Nanobody design against a DUF1311 domain-containing protein

The target is a DUF1311 domain-containing protein from Sphingomonadaceae.

Target sequence: MKTFMLAAATIALTVPTMLGAQEWIPAQERRLSAGYNDCVKAADGVMPDTIQCTQAEHGKQDARLNQAYRMVMTRLSAARRGVLRNSQRDWIRERDGTCQRRWDEAGGGQASDLEQSSCLLRQTIARTMWLERYR

Starting nanobody, numbered sequentially along the chain: QVKLQESGGGLVQPGESLTLSCAVSVRDLSLIGLGWYRQAPGKQREMVASISRRGKTNYLDSVKGRFTVSRDNTKNTVKLQMNSLKPEDTAIYYCNALDVEFPYPVLYWGQGTQVTVSS

Co-folded model of the target and the binder:
């Protein structure tokens, strides 16, 4: 006797999609510029405008990341500069890969753009804070 | 935590109408941007209609004049009236909430409801 069990594997997308709300901590939130907060408020819950706010803020935070990195490098020995340089390259690859996965999981389009840009923003702020404490 | 629950999907003939509804579990819906997205098999998820906190609406060009998004902040609902349905409207339709009351936007999705327009 052969029993066929047809498993109808209809997997609805049940993955909770949060723009990193569970990953943010208050110290990171305080790093967001007043201009970002005003921009998001003016966007009024409109997705394309919110994306533009987030991308603009990421650009500002990327500049702060680069400044923090340069400041640390002025304090390090040649050997330790080499270590940090490699760590930074590895971190950039990890950030970009992680945030691309957030894009992919959101199904494409504007929602994916917001997920990716929010992921980049949080990760860039977190890394900047880590660099500022790097010894 | 925002939860969204869609209803009103189904199988219809071309030219017929459906109303999708989404119950949004929040304390104050007036602080929330809302929208409807759809995804057909093998395609990217696309915005169909959005409605801002102040009630400004936007539509995908191919649905303008046929679809109407509305919100009821006292009943915590967002609706999509879909008229003159066409086979190309066949997709899973998702309700979406963009909560901007936090220091950063938080995006929430419902689980989706199937709309099928026979060819």
């Amino acid at each position: 006797m052969k029993t066929f069990m047809l498993a109808a594997a209809t997997i609805a997308l049940t993955v909770p999609t949060m723009l990193g709300a569970q990953e943010w901590i208050p110290a990171q939130e305080r790093r967001l510029s007043a201009g970002y907060n005003d921009c998001v408020k003016a966007a009024d819950g409109v997705m394309p405008d919110t994306i533009q706010c987030t991308q603009a803020e990421h650009g500002k935070q990327d500049a702060r990341l680069n400044q923090a990195y340069r400041m640390v490098m002025t304090r390090l020995s040649a050997a330790r500069r080499g270590v940090l340089r490699n760590s930074q390259r590895d971190w950039i690859r990890e950030r970009d890969g992680t945030c691309q996965r957030r894009w992919d999981e959101a199904g494409g389009g504007q929602a994916s753009d917001l997920e990716q840009s929010s992921c980049l923003l949080r990760q860039t702020i977190a890394r900047t804070m880590w660099l500022e404490r790097y010894r | 935590q925002v939860k969204l629950q869609e209803s009103g999907g189904g199988l219809v003939q071309p030219g017929e109408s459906l109303t999708l509804s989404c119950a949004v579990s929040v304390r104050d819906l007036s602080l929330i941007g809302l929208g409807w997205y759809r995804q057909a098999p093998g395609k990217q998820r696309e915005m169909v209609a959005s409605i801002s906190r102040r009630g400004k609406t936007n539509y995908l060009d191919s649905v303008k004049g046929r679809f109407t998004v509305s919100r009821d902040n006292t009943k915590n609902t967002v609706k999509l009236q879909m008229n003159s349905l066409k086979p190309e409207d066949t997709a899973i339709y998702y309700c979406n909430a963009l909560d901007v009351e936090f220091p950063y936007p938080v995006l929430y999705w419902g689980q989706g409801t199937q709309v099928t327009v026979s060819s």

Nothing here has been tested in the lab, and all structures and effects on binding are a model's predictions.

Step 1 is S52->H, and predicted binding is weaker than for the starting design. In the nanobody's CDR2, S52 sits against the target loop residue D44 and hydrogen bonds to it. The histidine variant has no reliable docked structure, so its contacts are unknown. A plausible reading is that the ring is too large for a spot that suits a small hydroxyl. The starting design remains the current lead.

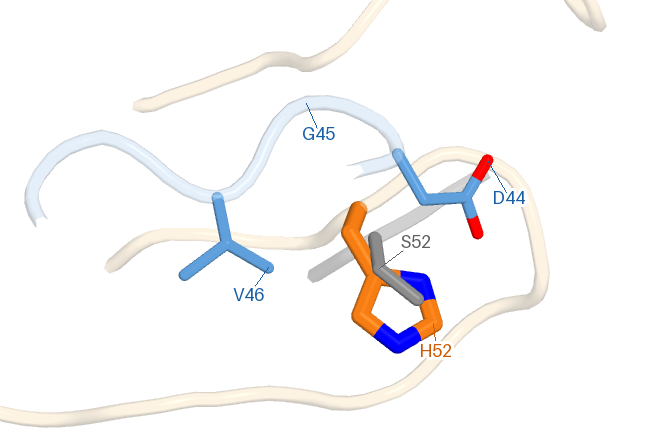
S52->H beside target D44, G45 and V46, with the old side chain in gray, the new one in orange and target residues in blue. These views use one predicted model apiece and draw its polar contacts as dashes; the text goes by what most predictions agree on, which may be fewer bonds.

Step 2, Y104->Q in CDR3, leaves computed binding about level. The tyrosine rests on target A21, W24 and E29 and hydrogen bonds to the A21 backbone. Glutamine keeps the W24 contact and hydrogen bonds to target Y36 and S118 instead. The new polar contacts may roughly repay the lost ring packing, and the substitution is not kept.

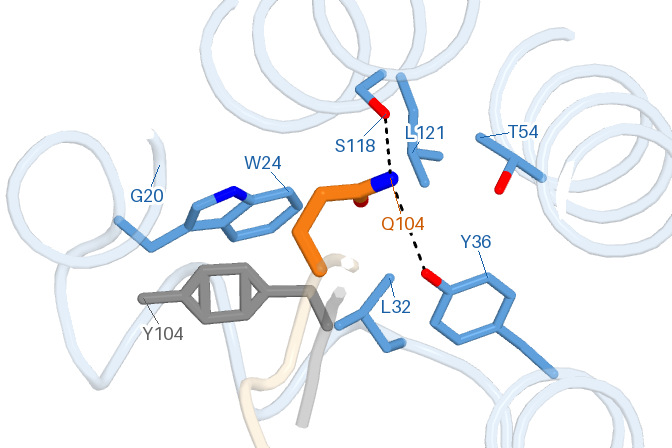
Y104->Q with target residues including W24, Y36 and S118.

Step 3 tries R54->I + L107->Q + Y108->L, which ties with the current lead in the prediction. In CDR2, I54 still touches target D44 but loses the arginine's salt bridge and backbone hydrogen bond. In CDR3, Q107 adds hydrogen bonds to target E115 and the A111 backbone, while L108 gives up the tyrosine's contact with target M18. Nanobody Y37 also leaves target M47. Gains and losses may cancel, and none of the substitutions is adopted here.

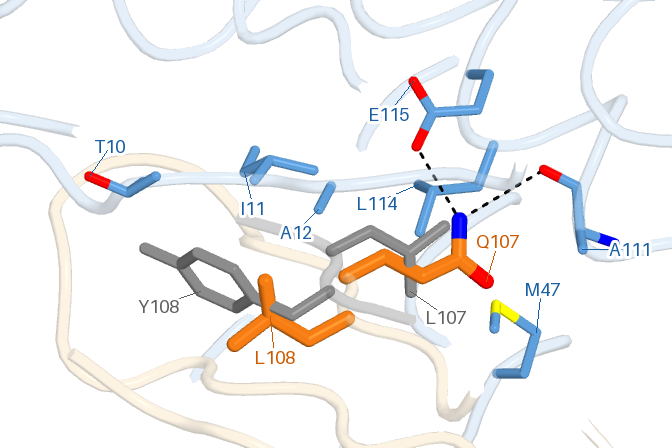
L107->Q + Y108->L with target residues including M47, A111, L114 and E115.

With R53->P in step 4, computed binding goes down. This CDR2 arginine hydrogen bonds to the backbone of target K41 and holds D44 through packing, a salt bridge and a backbone-to-backbone hydrogen bond. Proline has neither a charge nor a backbone NH, and it restricts the loop's shape. Any of these could matter, but the model cannot place the variant with confidence. R53 stays.

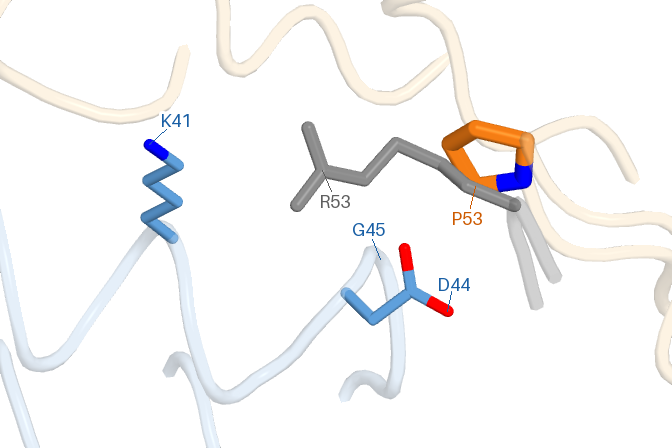
R53->P with target K41, D44 and G45.

Step 5 makes G33->A in CDR1, and the predicted effect is neutral. The glycine only grazes target G45, whereas the added methyl group rests against it. Elsewhere, nanobody R53 loses its packing and backbone hydrogen bond with target D44, and nanobody Y37 loses target M47. A methyl seems to fit at the price of small shifts nearby, and the current lead is unchanged.

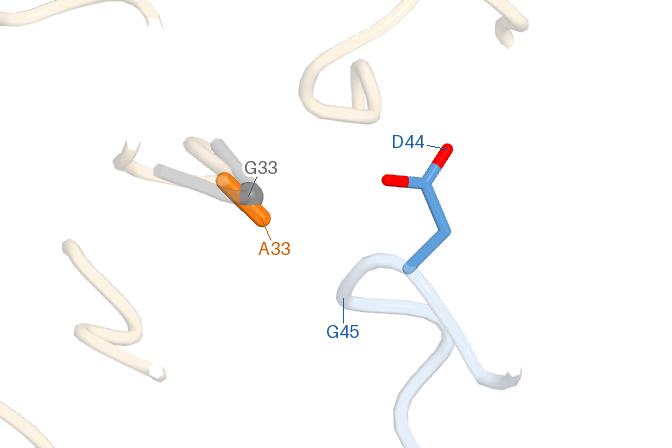
G33->A with target D44 and G45.

In step 6, S52->D is far inferior by the score. No dependable complex emerges, but the substitution would replace a hydrogen bond donor to target D44 with another carboxylate, so charge repulsion is a likely cause. Taken with the histidine result, this suggests that the position needs a small, uncharged side chain. Serine is retained.

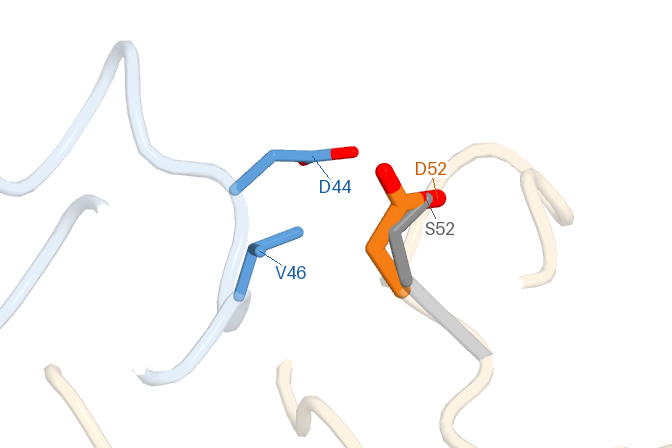
S52->D laid onto the earlier design's pose, with target D44 and V46.

Step 7 combines G33->I + R54->Y + L107->F and comes out far behind in the prediction. The substitutions put bulky groups where the current lead meets target G45, D44 and the patch formed by M47, A111 and E115. Crowding is plausible, but with no trustworthy pose and several changes at once, the loss cannot be assigned to any one of them. All are dropped.

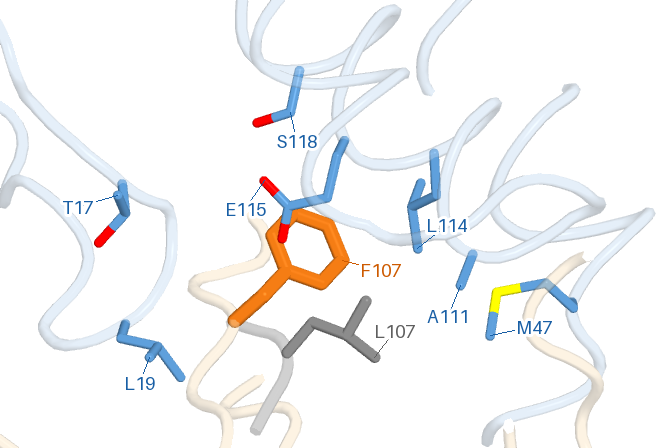
L107->F with target residues including M47, A111, L114 and E115.

Step 8, R54->Q + Y104->E + V106->S, makes no clear difference to predicted binding. Q54 keeps its packing and backbone hydrogen bond with target D44, without the salt bridge. E104 hydrogen bonds to target W24 and pairs with the positive charge of R122, while S106 loses the valine's contact with target A21. Nearby, nanobody F102 reaches target E29 and L32 and P103 reaches W24, but framework Q44 leaves target G108. CDR3 appears to rearrange without net benefit, so the set is not kept.

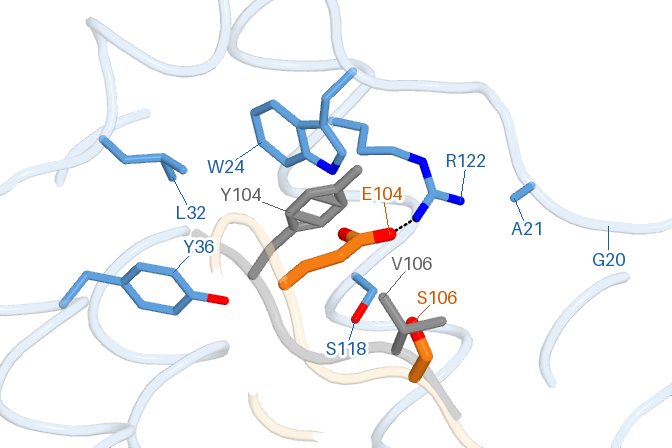
Y104->E + V106->S with target residues including A21, W24 and R122.

For L98->Q in step 9, the predicted effect is strongly negative. L98, at the base of CDR3, fits against target G45, M47 and T50. Glutamine is of similar size but polar, and the variant fails to settle into a credible binding position. The likely lesson is that this largely nonpolar patch needs a hydrophobic partner. Leucine stays.

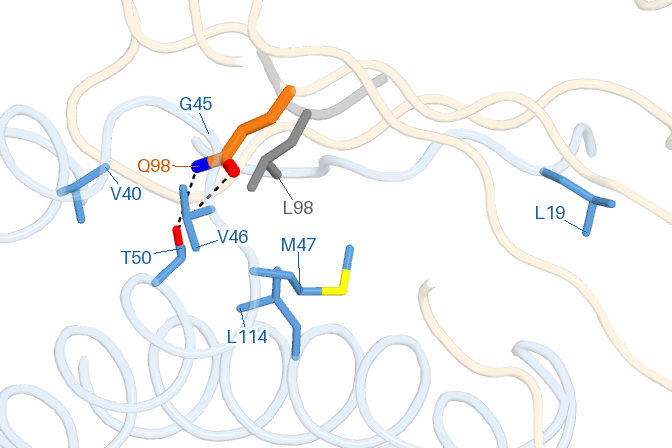
L98->Q with target residues including G45, M47 and T50.

Step 10 takes L107->Q alone, and computed binding goes up. The leucine lies against target M47, A111 and E115. Glutamine keeps M47 and A111, reaches L114, and hydrogen bonds to both E115 and the A111 backbone, although nanobody Y37 loses target M47. An amide probably suits this mixed surface because it can satisfy polar groups that leucine only covers. The result also suggests that the accompanying substitutions in step 3 masked a gain. This variant becomes the current lead.

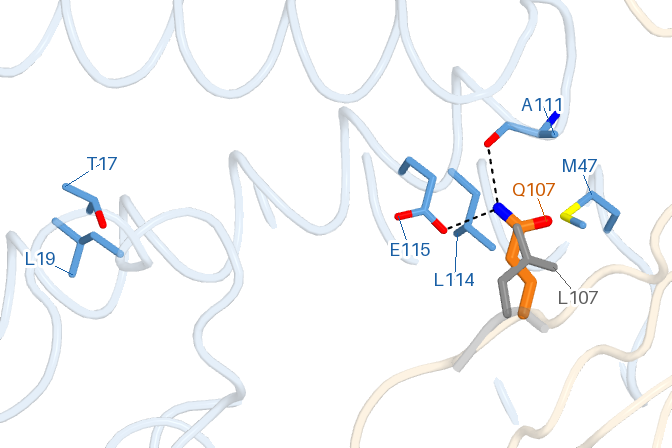
L107->Q with target residues including M47, A111, L114 and E115.

Step 11 introduces R53->N + R54->E + Y104->L, and predicted binding is weaker than for the current lead. N53 keeps its backbone hydrogen bond to target D44 but loses the salt bridge and the bond to target K41. E54 turns the neighboring salt bridge into a close approach of like charges. L104 stays on target W24 and trades E29 for L121 and R122. The loss of positive charge around D44 is a reasonable suspect, though no substitution is isolated, and the set is discarded.

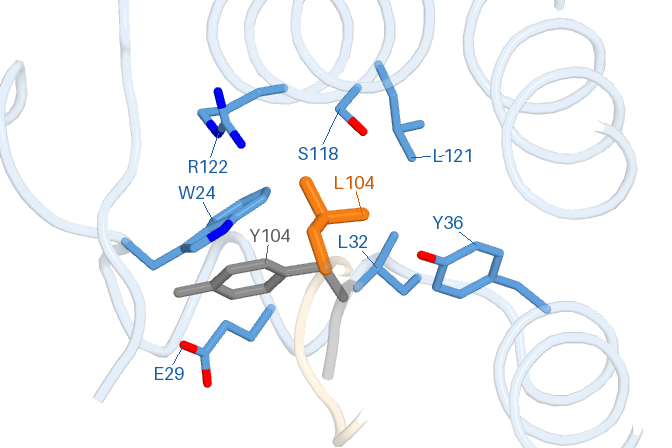
Y104->L with target residues including W24, E29, L121 and R122.

In step 12, R54->N is about even by the score. Asparagine gives up the packing and salt bridge with target D44, but it keeps the backbone hydrogen bond and adds one from its side chain. A positive charge at nanobody position 54 therefore looks dispensable, at least while R53 is present. The current lead keeps its arginine.

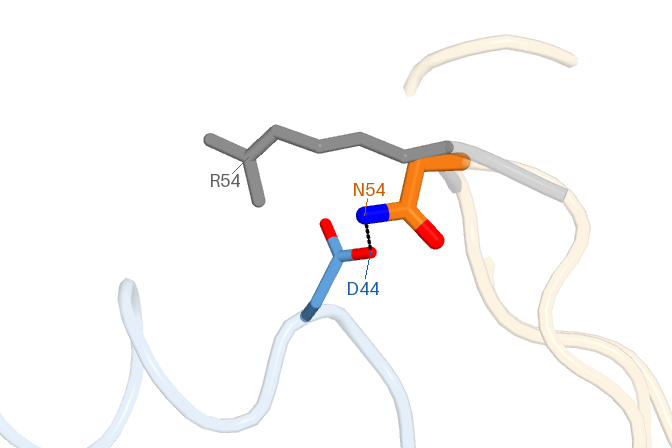
R54->N with target D44.

Step 13, N58->Y in CDR2, comes out ahead in the prediction. The asparagine has no lasting contact with the target, whereas the tyrosine ring reaches target V46, in the same loop as D44. Covering this hydrophobic side chain probably extends the interface while leaving the polar contacts next door intact. Y58 joins Q107 in the current lead.

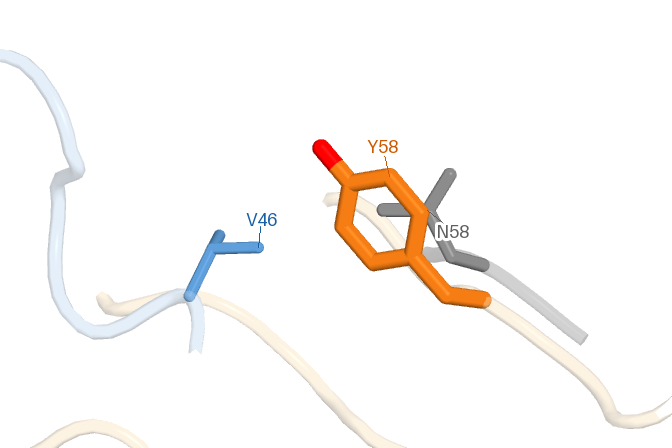
N58->Y with target V46.

With Y104->F in step 14, computed binding holds steady. In the current lead, the tyrosine touches target W24 and E29. Without the hydroxyl, the ring keeps W24, leaves E29 and lies against L32, L121, R122 and I125. Nanobody P103 gains a backbone hydrogen bond to target Y36, while R53 exchanges its bond to target K41 for another to D44. The contacts do not explain why this broader packing brings no gain, and the substitution is not adopted on its own.

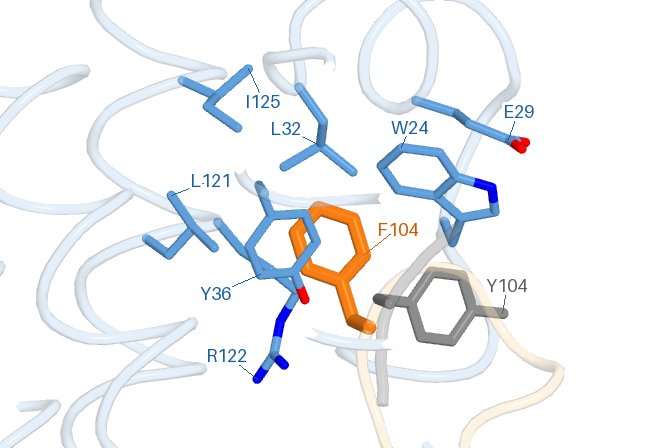
Y104->F with target residues including W24, L32, L121, R122 and I125.

Step 15 is E101->S + P103->G + Y104->F, all in CDR3, and the predicted effect is positive. S101 gives up the glutamate's salt bridge with target K41. G103 loses the proline's contact with target E29 and makes a backbone hydrogen bond to Y36. F104 nestles among target Q28, E29, L32, L121, R122 and I125. Phenylalanine alone is neutral and already brings the Y36 bond, so the gain appears to need one or both of the other substitutions. A more flexible loop may seat the ring better, but the individual shares are unknown. The whole set enters the current lead.

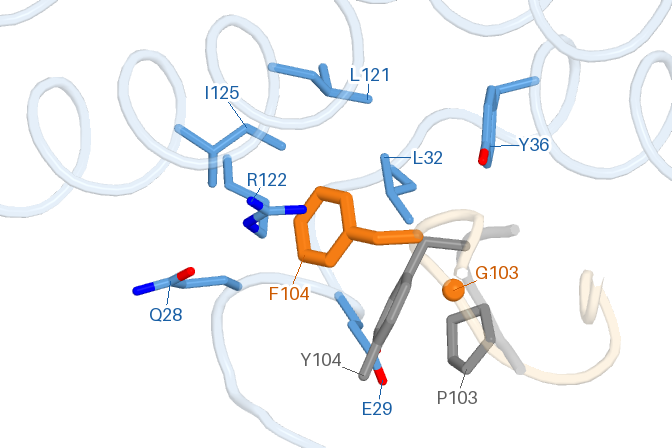
Y104->F + P103->G with target Q28, E29, L32, Y36, L121, R122 and I125.

In step 16, L98->F is inferior by the score. Phenylalanine keeps the leucine's contacts with target G45, M47 and T50 and adds V46 and L114, while nanobody P105 reaches target S118. The extra contacts do not account for the decline. Alongside the glutamine result, it suggests that the site selects for shape as well as hydrophobicity. L98 is retained.

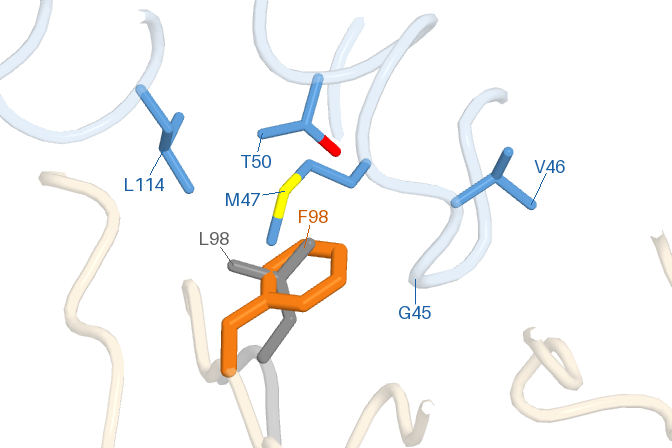
L98->F with target G45, V46, M47, T50 and L114.

Step 17 makes P105->T in CDR3, and predicted binding is essentially unchanged. The proline sits on target T50 and L114. Threonine keeps T50, trades L114 for V40 and forms a backbone hydrogen bond to target R122. Elsewhere, nanobody Q39 bonds to the target G107 backbone, nanobody Q107 shifts its packing from target E115 to M47, and R53 loses its bond to target K41. These exchanges seem to balance, and proline stays.

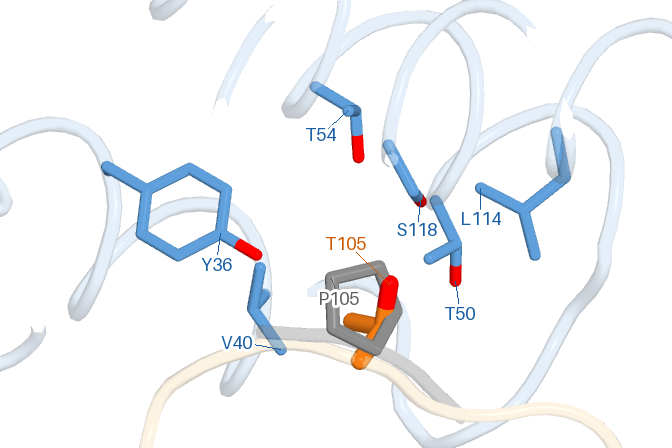
P105->T with target residues including V40, T50 and L114.

The best design overall is the lead from step 15, carrying N58->Y + E101->S + P103->G + Y104->F + L107->Q. Its predicted binding is far stronger than that of the starting nanobody, and its interface is modelled with confidence.

Final sequence: QVKLQESGGGLVQPGESLTLSCAVSVRDLSLIGLGWYRQAPGKQREMVASISRRGKTYYLDSVKGRFTVSRDNTKNTVKLQMNSLKPEDTAIYYCNALDVSFGFPVQYWGQGTQVTVSS

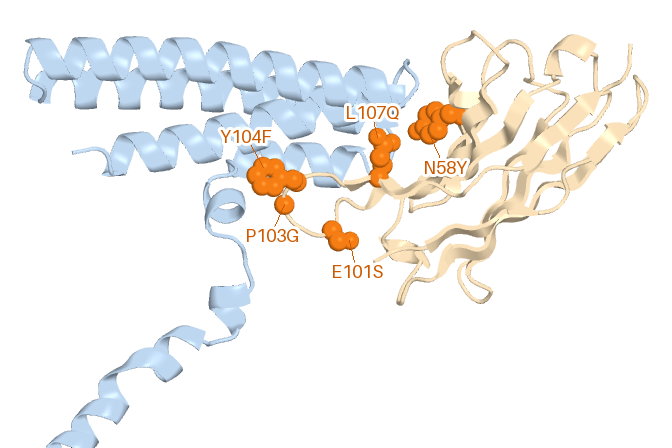
The whole final complex, with the target in pale blue, the nanobody in pale orange and side chains that differ from the start as orange spheres.

Against this target, the predictions favor a CDR2 that grips the loop around D44, with a small hydroxyl at nanobody position 52, arginine at 53 and tyrosine at 58 to cover target V46. Position 54 is more forgiving and accepts a neutral hydrogen bonding side chain.

In CDR3, they favor leucine at 98 against target G45, M47 and T50, and glutamine at 107 to bond with target A111 and E115. Position 104 tolerates varied chemistry, and does best as phenylalanine near target L32, L121 and I125 when accompanied by S101 and G103. Nanobody V100 and P105 add packing on the target's helices, while framework Q44, R45 and W109 meet target G108, G107 and A111, respectively, though these are mostly unexplored.

The predictions argue against acidic residues facing target D44, a ring at nanobody position 52, proline at 53, a polar or aromatic replacement at 98, and adding bulk at 33, 54 and 107 all at once. Extra contacts alone are a poor guide, since well-matched shape and polarity appear to count for more.